The surface this nanobody covered on its target, a bacterial M67 family peptidase, spanned two glutamate-rich helical stretches, a short strand and the neighbouring loops. The structures and changes in binding described here were all computed, and none was measured.

Target sequence: MKNETLTLAAHLIEAMIEHARNELPNECCGVLIGRYGVFERAIPITSIHPSPDSYFMSPEEQIEIFTELGKSGESFLGIYHSHPDGPAFPSGMDLKLAFHPEAVYLIISLKDRNHPEVRAYRIERENLSEILINTTAG

Starting nanobody: QVQLVESGGGLVQPGGSLRLSCVASGFTSSKYVMNWFRQAPGKEREFVAGVDVSRDSTYYADSVKGRFTVSRDDAKNTVYLQMNSLKPEDTGVYYCKRRKIREADPLWGQGTQVTVSS

Computed backbone of the complex, before any changes:
């Protein structure tokens, strides 16, 4: 009852996993955009401090994307990043740096390289709640 | 199609220097990140240093900060890695990797061997 659910097309999950694999051994990051709460695109963003246990989204890429959203009418819906060797669960630093309470935070774990795990969260002033992912075909 | 070719590797004594080159052939975009990675025998590939070409911003792994410098020559479509104060731990195959901004699919070079013998 109290668990929030979101719907993601399989190809978006696959795209985020592929991005995470391609950035190994470092964390990847990116944004999710769409309309009326429907996730439509996952956009890779450069982490400007490449590290296996942290990320920092390029401010310049963020500005470019948000400018385009203002023109297209699409909305910023979420942020994703990967944990190469950790679980699909926010670290203490992830909680402290989650400045977008309106966004869904997705974490891709590659701890088991053969079985990636993707989980979603709402993060608000370090309060964490998991969002259950309903994956659709497509 | 763009191809990446690394060169400049070799055998060097501890404390020595090498400069690696990564030359991009073919038509290239101005919006990309070029990273250097290295892989020692029996270990996973690790990030070394990189440059965001569109912003002229450079980044370094902690293990190489102060010893390695990334630079570029846009007229030659080349990114360099200057490696000073080399240590045996720096031994490995060095790769350049290019990723276009907003795209996940990278292009890798074939690598160049760096050996720092004690």
């Amino acid at each position: 009852m109290k668990n929030e659910t979101l719907t993601l097309a399989a190809h978006l999950i696959e795209a985020m996993i592929e991005h995470a694999r391609n950035e190994l051994p470092n964390e990847c990051c990116g944004v999710l955009i769409g309309r009326y709460g429907v996730f439509e695109r996952a956009i890779p963003i450069t982490s400007i401090h490449p590290s296996p246990d942290s990320y920092f989204m390029s401010p310049e890429e963020q500005i470019e994307i948000f400018t385009e959203l203002g023109k297209s009418g699409e909305s910023f819906l979420g942020i994703y990043h990967s944990h190469p060797d950790g679980p699909a669960f926010p670290s203490g630093m992830d909680l402290k740096l989650a400045f977008h309470p309106e966004a869904v935070y997705l974490i891709i774990s590659l701890k088991d390289r053969n079985h990636p795990e993707v989980r979603a969260y709402r993060i608000e002033r370090e309060n964490l709640s998991e969002i259950l992912i309903n994956t659709t075909a497509g | 199609q763009v191809q990446l070719v690394e060169s400049g590797g070799g055998l060097v004594q501890p404390g020595g220097s090498l400069r690696l080159s990564c030359v991009a052939s073919g038509f290239t975009s101005s919006k990309y990140v070029m990273n250097w990675f290295r892989q020692a025998p029996g270990k996973e590939r690790e990030f070394v240093a990189g440059v965001d070409v569109s912003r002229d911003s450079t980044y370094y792994a902690d293990s190489v900060k102060g010893r390695f410098t990334v630079s570029r020559d846009d007229a030659k479509n080349t990114v360099y890695l200057q490696m000073n104060s080399l240590k045996p731990e720096d031994t490995g195959v060095y790769y350049c990797k290019r990723r276009k901004i907003r795209e996940a699919d990278p292009l890798w070079g074939q690598g160049t061997q760096v050996t720092v013998s004690s």

Residues are numbered sequentially along each chain, not by an antibody scheme. At the start, the binder's CDR3 reached from target His19, Asn22 and Glu23 on one helix, across Ile43 and Thr46, to Glu61, Glu64 and Glu68 on the other. CDR2 lay against target Ile48, Pro50 and Glu60. Each mutant carried one or two replacements in the binder and was compared with the reference, the best design up to that point.

With Arg55His, in CDR2, predicted affinity rose. The arginine had packed against target Glu60, and the histidine kept that contact while adding a hydrogen bond to Glu64. A compact polar ring may have suited this spot between acidic side chains. Elsewhere, binder Phe37 left target Pro25 and binder Arg99 lost its salt bridge to target Glu23, but the mutant still became the reference.

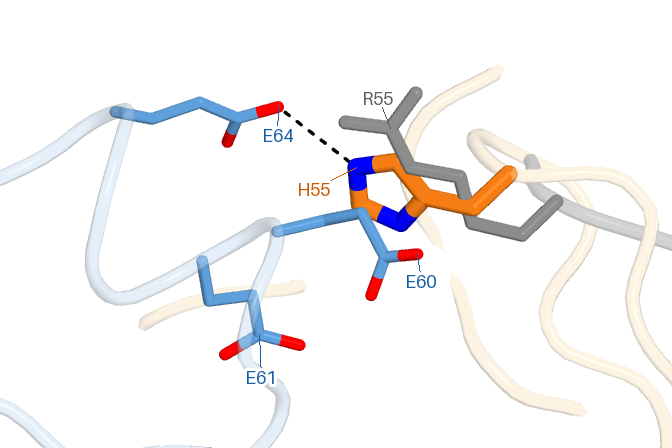
Arg55His beside target Glu60, Glu61 and Glu64, with the old side chain in gray, the new one in orange and target residues in blue. Only one of the repeated predictions is pictured each time, with dashes for its possible hydrogen bonds; the discussion ignores those that don't recur across predictions.

Arg102His and Pro106Glu, both in CDR3, made predicted binding far weaker, and the mutant could not be placed reliably on the target. Arg102 had lain against target Ile43 and Ile65 and formed a salt bridge with Glu68, while Pro106 had rested on target Asn22. Shortening a cation and adding an acid both seemed ill suited to an acidic surface, though their effects could not be separated.

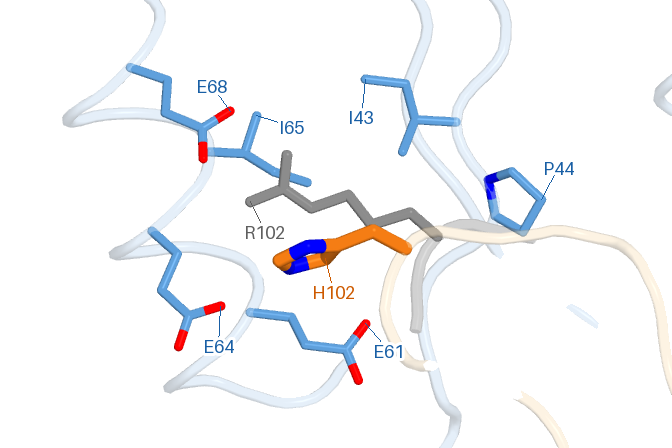
Arg102His near target Ile43, Ile65 and Glu68, with the mutant superimposed on the earlier design's pose.

Asp52Tyr, in CDR2, left predicted affinity about the same. The aspartate had sat near the like charge of target Glu61, whereas tyrosine packed against that residue and hydrogen-bonded to it and to Ser58. New contacts also formed with target His49 and Glu60. However, binder His55 lost its hold on target Glu60 and Glu64, and binder Val33 left target Thr46. Gains and losses may have cancelled, and the reference was unchanged.

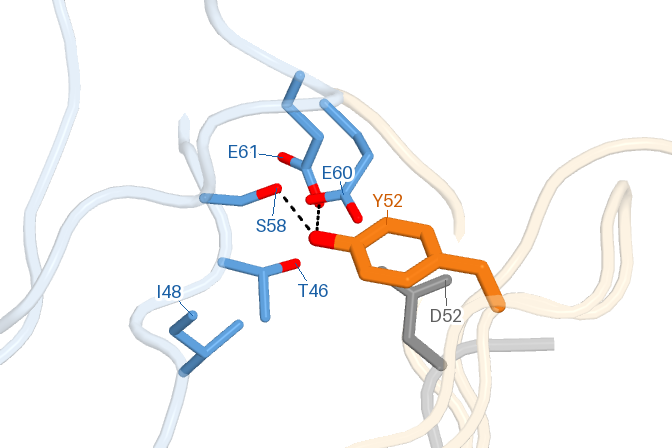
Asp52Tyr with target Ser58, Glu60 and Glu61.

The pair Asn35Gly and Tyr59Arg was expected to hurt badly, leaving no dependable binding arrangement. Asn35, in CDR1, had only grazed target Pro50, but Tyr59, in CDR2, had packed on target Ile48. A charged chain may have been a poor cover for this nonpolar patch, or glycine may have loosened the nanobody's fold.

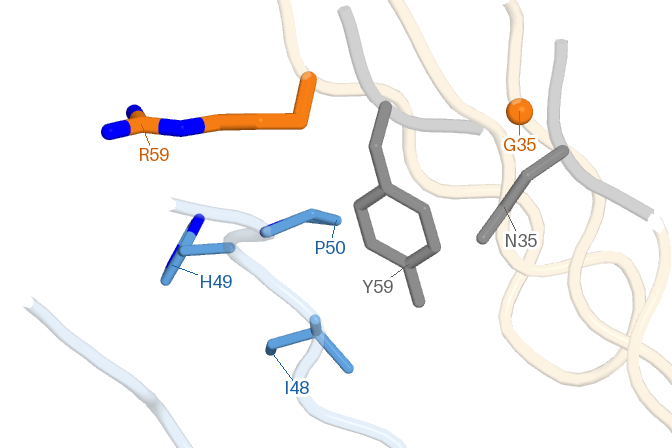
Tyr59Arg and Asn35Gly near target Ile48, His49 and Pro50.

Arg99Phe, in CDR3, sent predicted affinity sharply down, and the position of the binder became uncertain. The arginine had both packed against target Thr46 and hydrogen-bonded to it. Phenylalanine has neither a side-chain donor nor a charge to complement nearby target Glu23, which probably made it a poor substitute.

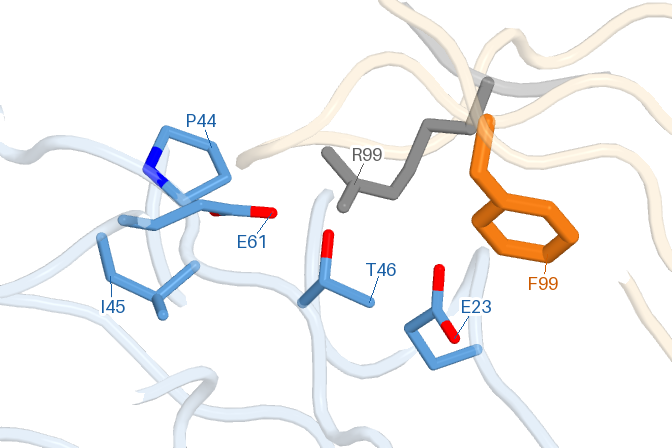
Arg99Phe near target Glu23 and Thr46, with the mutant overlaid on the earlier design's pose.

Ile101Thr with Ala104Arg gave a mutant expected to be a far weaker binder, with no convincing fit to the target. In CDR3, Ile101 had packed against target Glu61, and Ala104 had sat on target His19 with a backbone hydrogen bond to Asn22. Threonine offered less nonpolar surface, and arginine may have been too large for so close an approach.

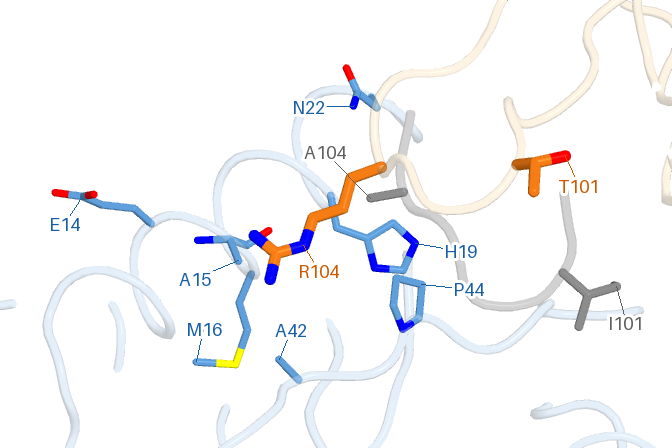
Ala104Arg and Ile101Thr, superimposed on the earlier design's pose, with target residues including His19 and Asn22.

For Lys31Arg together with Pro106Met, predicted binding was stronger. In CDR1, the lysine had made no lasting contact, while arginine formed a salt bridge with target Glu64. In CDR3, methionine kept proline's packing on target Asn22 and extended it to Glu23. Longer reach plausibly helped at either site, and both replacements entered the reference.

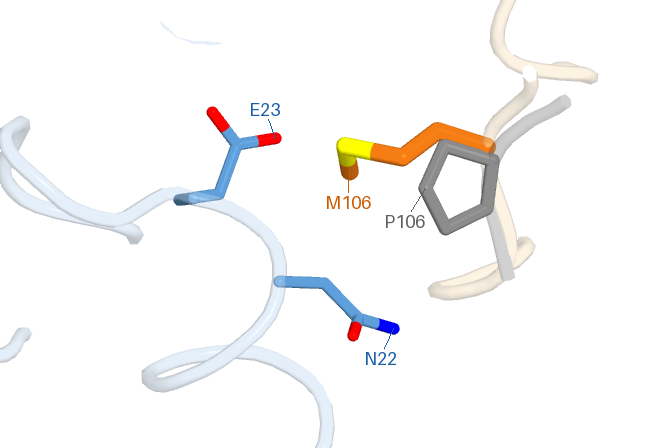
Pro106Met beside target Asn22 and Glu23.

Val33Ala and Ser57Phe lowered predicted affinity greatly, and no trustworthy complex emerged. Val33, in CDR1, had packed on target Thr46, while Ser57, in CDR2, had only brushed target Glu60. Alanine may have left a gap, or phenylalanine may have crowded the acidic helix.

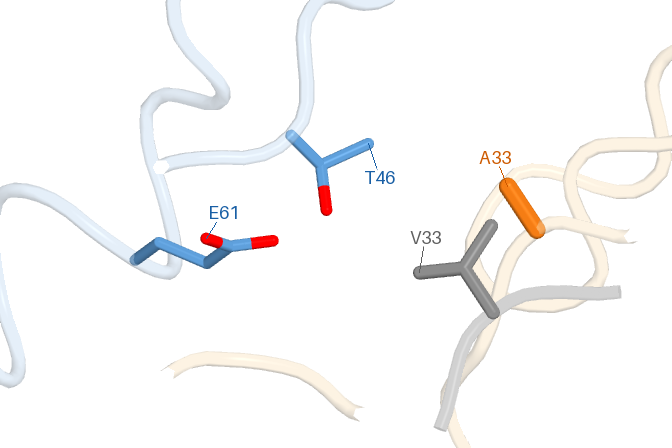
Val33Ala near target Thr46 and Glu61.

His55Arg, which restored the original residue, was expected to hurt. Histidine had packed on target Glu60 and Glu64 and hydrogen-bonded to the latter. Arginine kept the Glu60 packing and made a salt bridge with Glu64, but no longer packed against it. Binder Arg31 had already paired with that glutamate, so a second cation may have added little. Histidine stayed, having been favored in both directions.

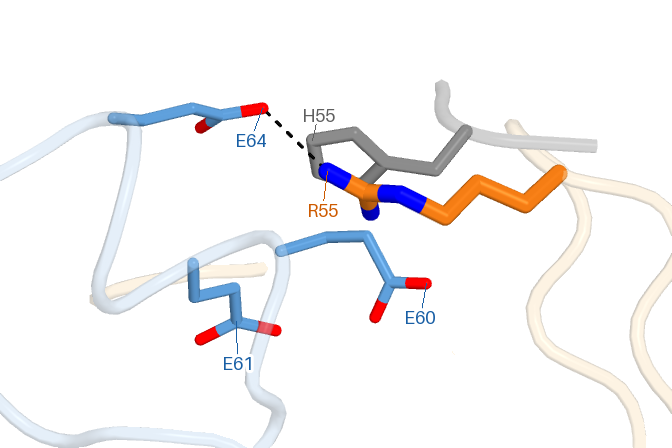
His55Arg with target Glu60, Glu61 and Glu64.

Tyr59Trp raised predicted affinity. Tyrosine had packed on target Ile48 and His49, whereas the larger indole spread across Thr46, Ile48 and Pro50, probably covering the nonpolar part of this loop more fully. Binder Lys97 also gained a hydrogen bond to the backbone of target Asn22, although binder Arg99 and Met106 lost their packing on target Thr46 and Glu23, respectively. This mutant became the reference.

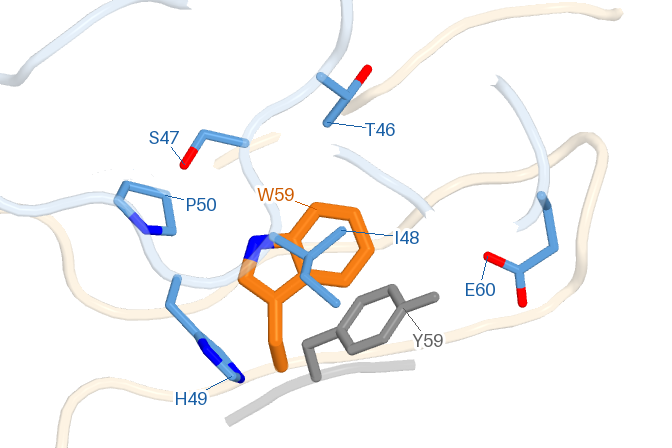
Tyr59Trp against the target loop carrying Thr46, Ile48, His49 and Pro50.

Combining Asp52Tyr with Asp105Ser produced a design expected to be a stronger binder. Tyr52 again traded a like-charge encounter for packing on target Glu61 and hydrogen bonds to Ser58 and Glu61. Asp105, in CDR3, had been near target Glu18, while serine just touched Asn22. Binder His55 switched its hydrogen bond from target Glu64 to Glu60.

Relief of charge repulsion was a plausible explanation. Asp52Tyr alone had made little difference, but in an earlier reference, so the gain could not be assigned to either replacement. Both were carried forward.

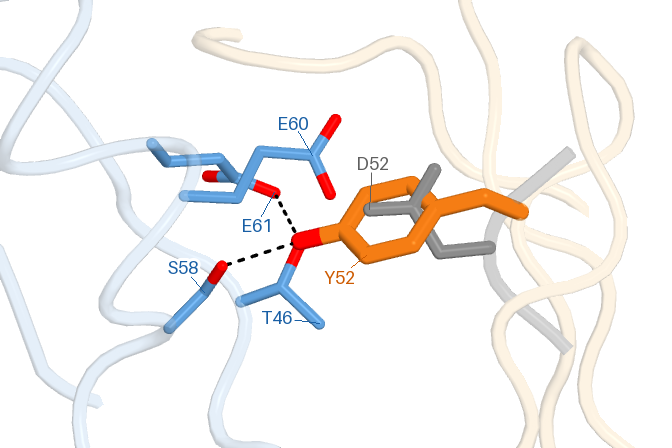
Asp52Tyr with target Thr46, Ser58, Glu60 and Glu61.

With Arg31Leu and Ile101Leu, predicted binding was much weaker. Leu31 made no stable contact where arginine had formed a salt bridge with target Glu64. Leu101 only skimmed target Thr46 and Glu61, where isoleucine had packed against Glu61. Lost charge, altered branching or both could have been responsible.

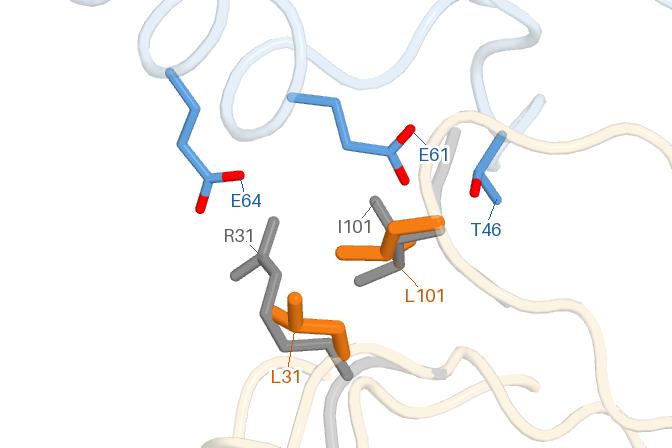
Ile101Leu and Arg31Leu near target Thr46, Glu61 and Glu64.

Tyr52Leu caused a large fall in predicted affinity. Tyrosine's packing on target Glu61 and its hydrogen bonds to Ser58 and Glu61 gave way to glancing contacts with those residues and Glu60. Binder His55 moved its hydrogen bond back from target Glu60 to Glu64. Leucine probably left this polar site without a suitable partner.

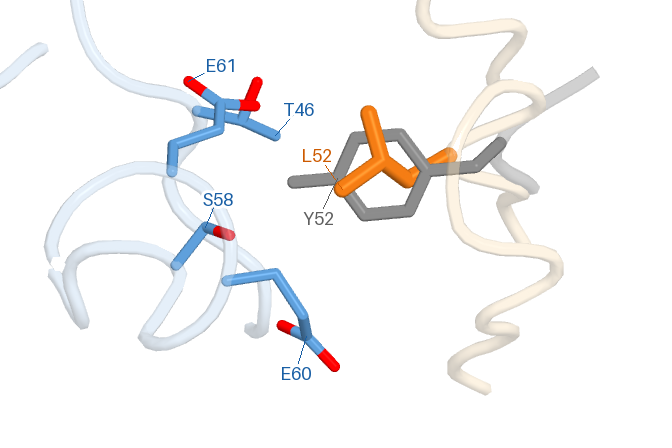
Tyr52Leu beside target Ser58, Glu60 and Glu61.

Ile101Glu was expected to hurt severely, and the binder no longer had a well-defined place on the target. Isoleucine had rested against target Glu61, so this replacement likely exchanged a packing contact for repulsion between two carboxylates.

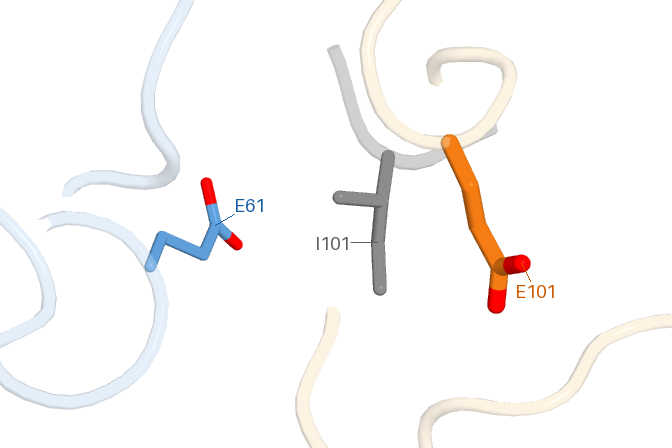
Ile101Glu next to target Glu61.

Predicted affinity dropped steeply with Ile101Arg and Ser105Pro, and the modelled complex was unreliable. Ile101 had packed on target Glu61, while Ser105 had lightly touched target Asn22. An opposite charge near Glu61 was not enough in this pairing. Arginine may have fitted poorly, or proline may have distorted CDR3.

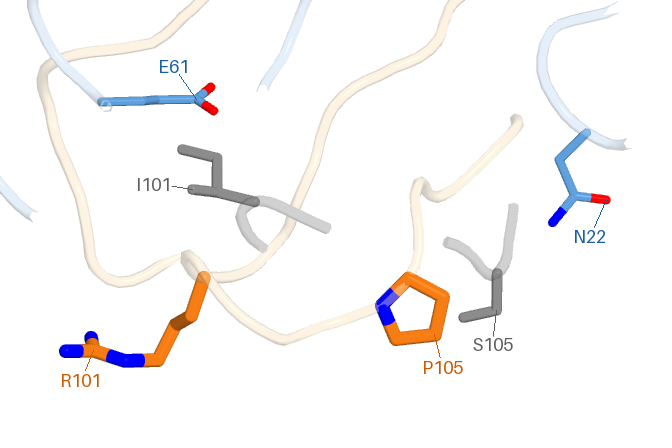
Ile101Arg and Ser105Pro near target Asn22 and Glu61.

The mutant carrying Val33His and Trp59Lys was expected to be a much weaker binder, and its orientation could not be established. Val33 had packed on target Thr46, and Trp59 on both Thr46 and Ile48. Two more polar side chains may have undone this shared nonpolar cover, though neither was tested alone.

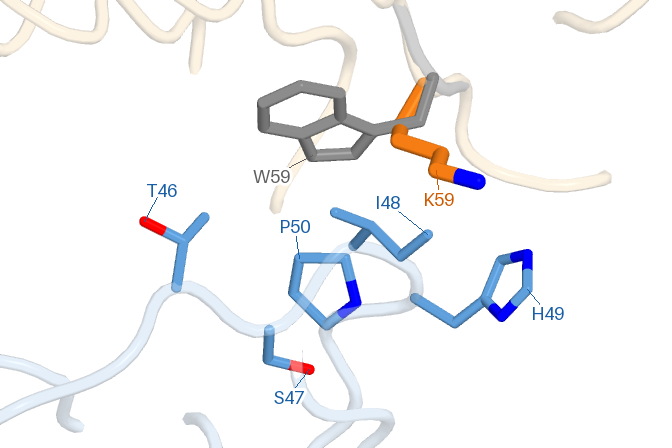
Trp59Lys near target Thr46, Ile48 and Pro50, with the mutant overlaid on the earlier design's pose.

Trp59Leu plus Lys97Gln weakened predicted binding greatly, leaving no credible docked structure. Leucine offered less surface than the tryptophan that had covered target Thr46 and Ile48. In CDR3, Lys97 had hydrogen-bonded to the backbone of target Asn22 and formed a salt bridge with Glu23, an ionic pairing that neutral glutamine cannot make. Either loss might have been decisive.

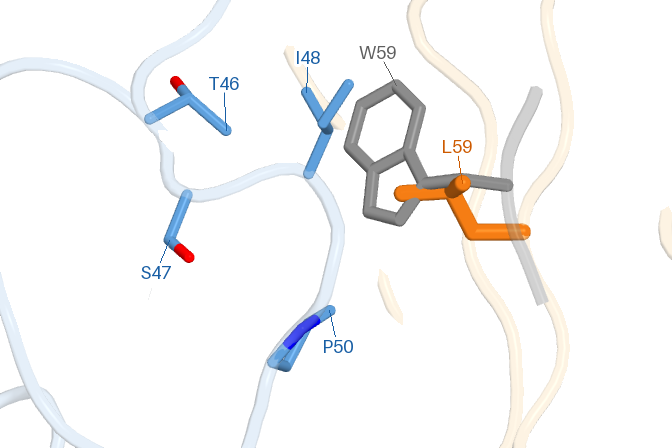
Trp59Leu beside target Thr46, Ile48 and Pro50.

With Tyr52Phe, predicted affinity fell a long way. The ring still packed on target Glu61 and also met Ile48, but the hydrogen bonds to Ser58 and Glu61 were gone. Since only the hydroxyl had been removed, polar bonding appeared to matter more here than packing alone. That reading also fitted the result with leucine, and perhaps explained why polar aspartate had earlier matched tyrosine despite its charge.

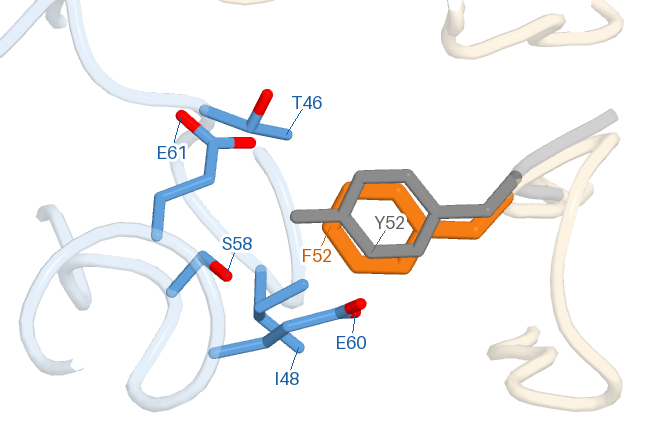
Tyr52Phe with target Ile48, Ser58 and Glu61.

The best design overall was the reference carrying Lys31Arg, Asp52Tyr, Arg55His, Tyr59Trp, Asp105Ser and Pro106Met. Its predicted binding was far stronger than that of the starting nanobody, and its interface was modelled with confidence.

Final nanobody: QVQLVESGGGLVQPGGSLRLSCVASGFTSSRYVMNWFRQAPGKEREFVAGVYVSHDSTWYADSVKGRFTVSRDDAKNTVYLQMNSLKPEDTGVYYCKRRKIREASMLWGQGTQVTVSS

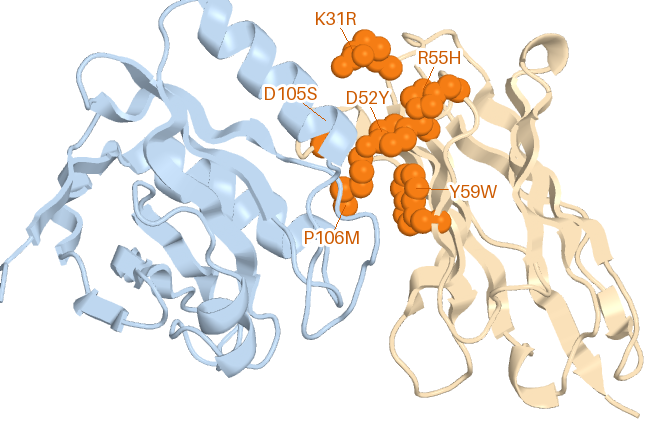
The whole final complex, with the target in pale blue, the binder in pale orange and side chains that differ from the start as orange spheres.

For this target, the predictions favored well-placed cations around a core of close packing. Binder Lys97 and Arg99 paired with target Glu23, binder Arg31 with target Glu64, and binder Arg102 with target Glu64 and Glu68. In CDR2, they favored tyrosine at position 52, with its hydroxyl serving target Ser58 and Glu61, histidine over arginine at 55, and a broad tryptophan at 59 over target Thr46 and Ile48. Binder Val33, Ile101, Ala104 and Met106 supplied packing on target Thr46, Glu61, His19 and Asn22, respectively, and framework Phe47 covered target Pro50.

The clearest things to avoid, by these predictions, were purely nonpolar side chains at binder positions 52 and 99 and an acid at 101. Paired replacements also suggested, less firmly, keeping binder position 104 small, 105 uncharged and 59 aromatic, and preserving the shapes of Val33 and Ile101. Even on so acidic a surface, positive charge seemed useful only where the side chain also fitted.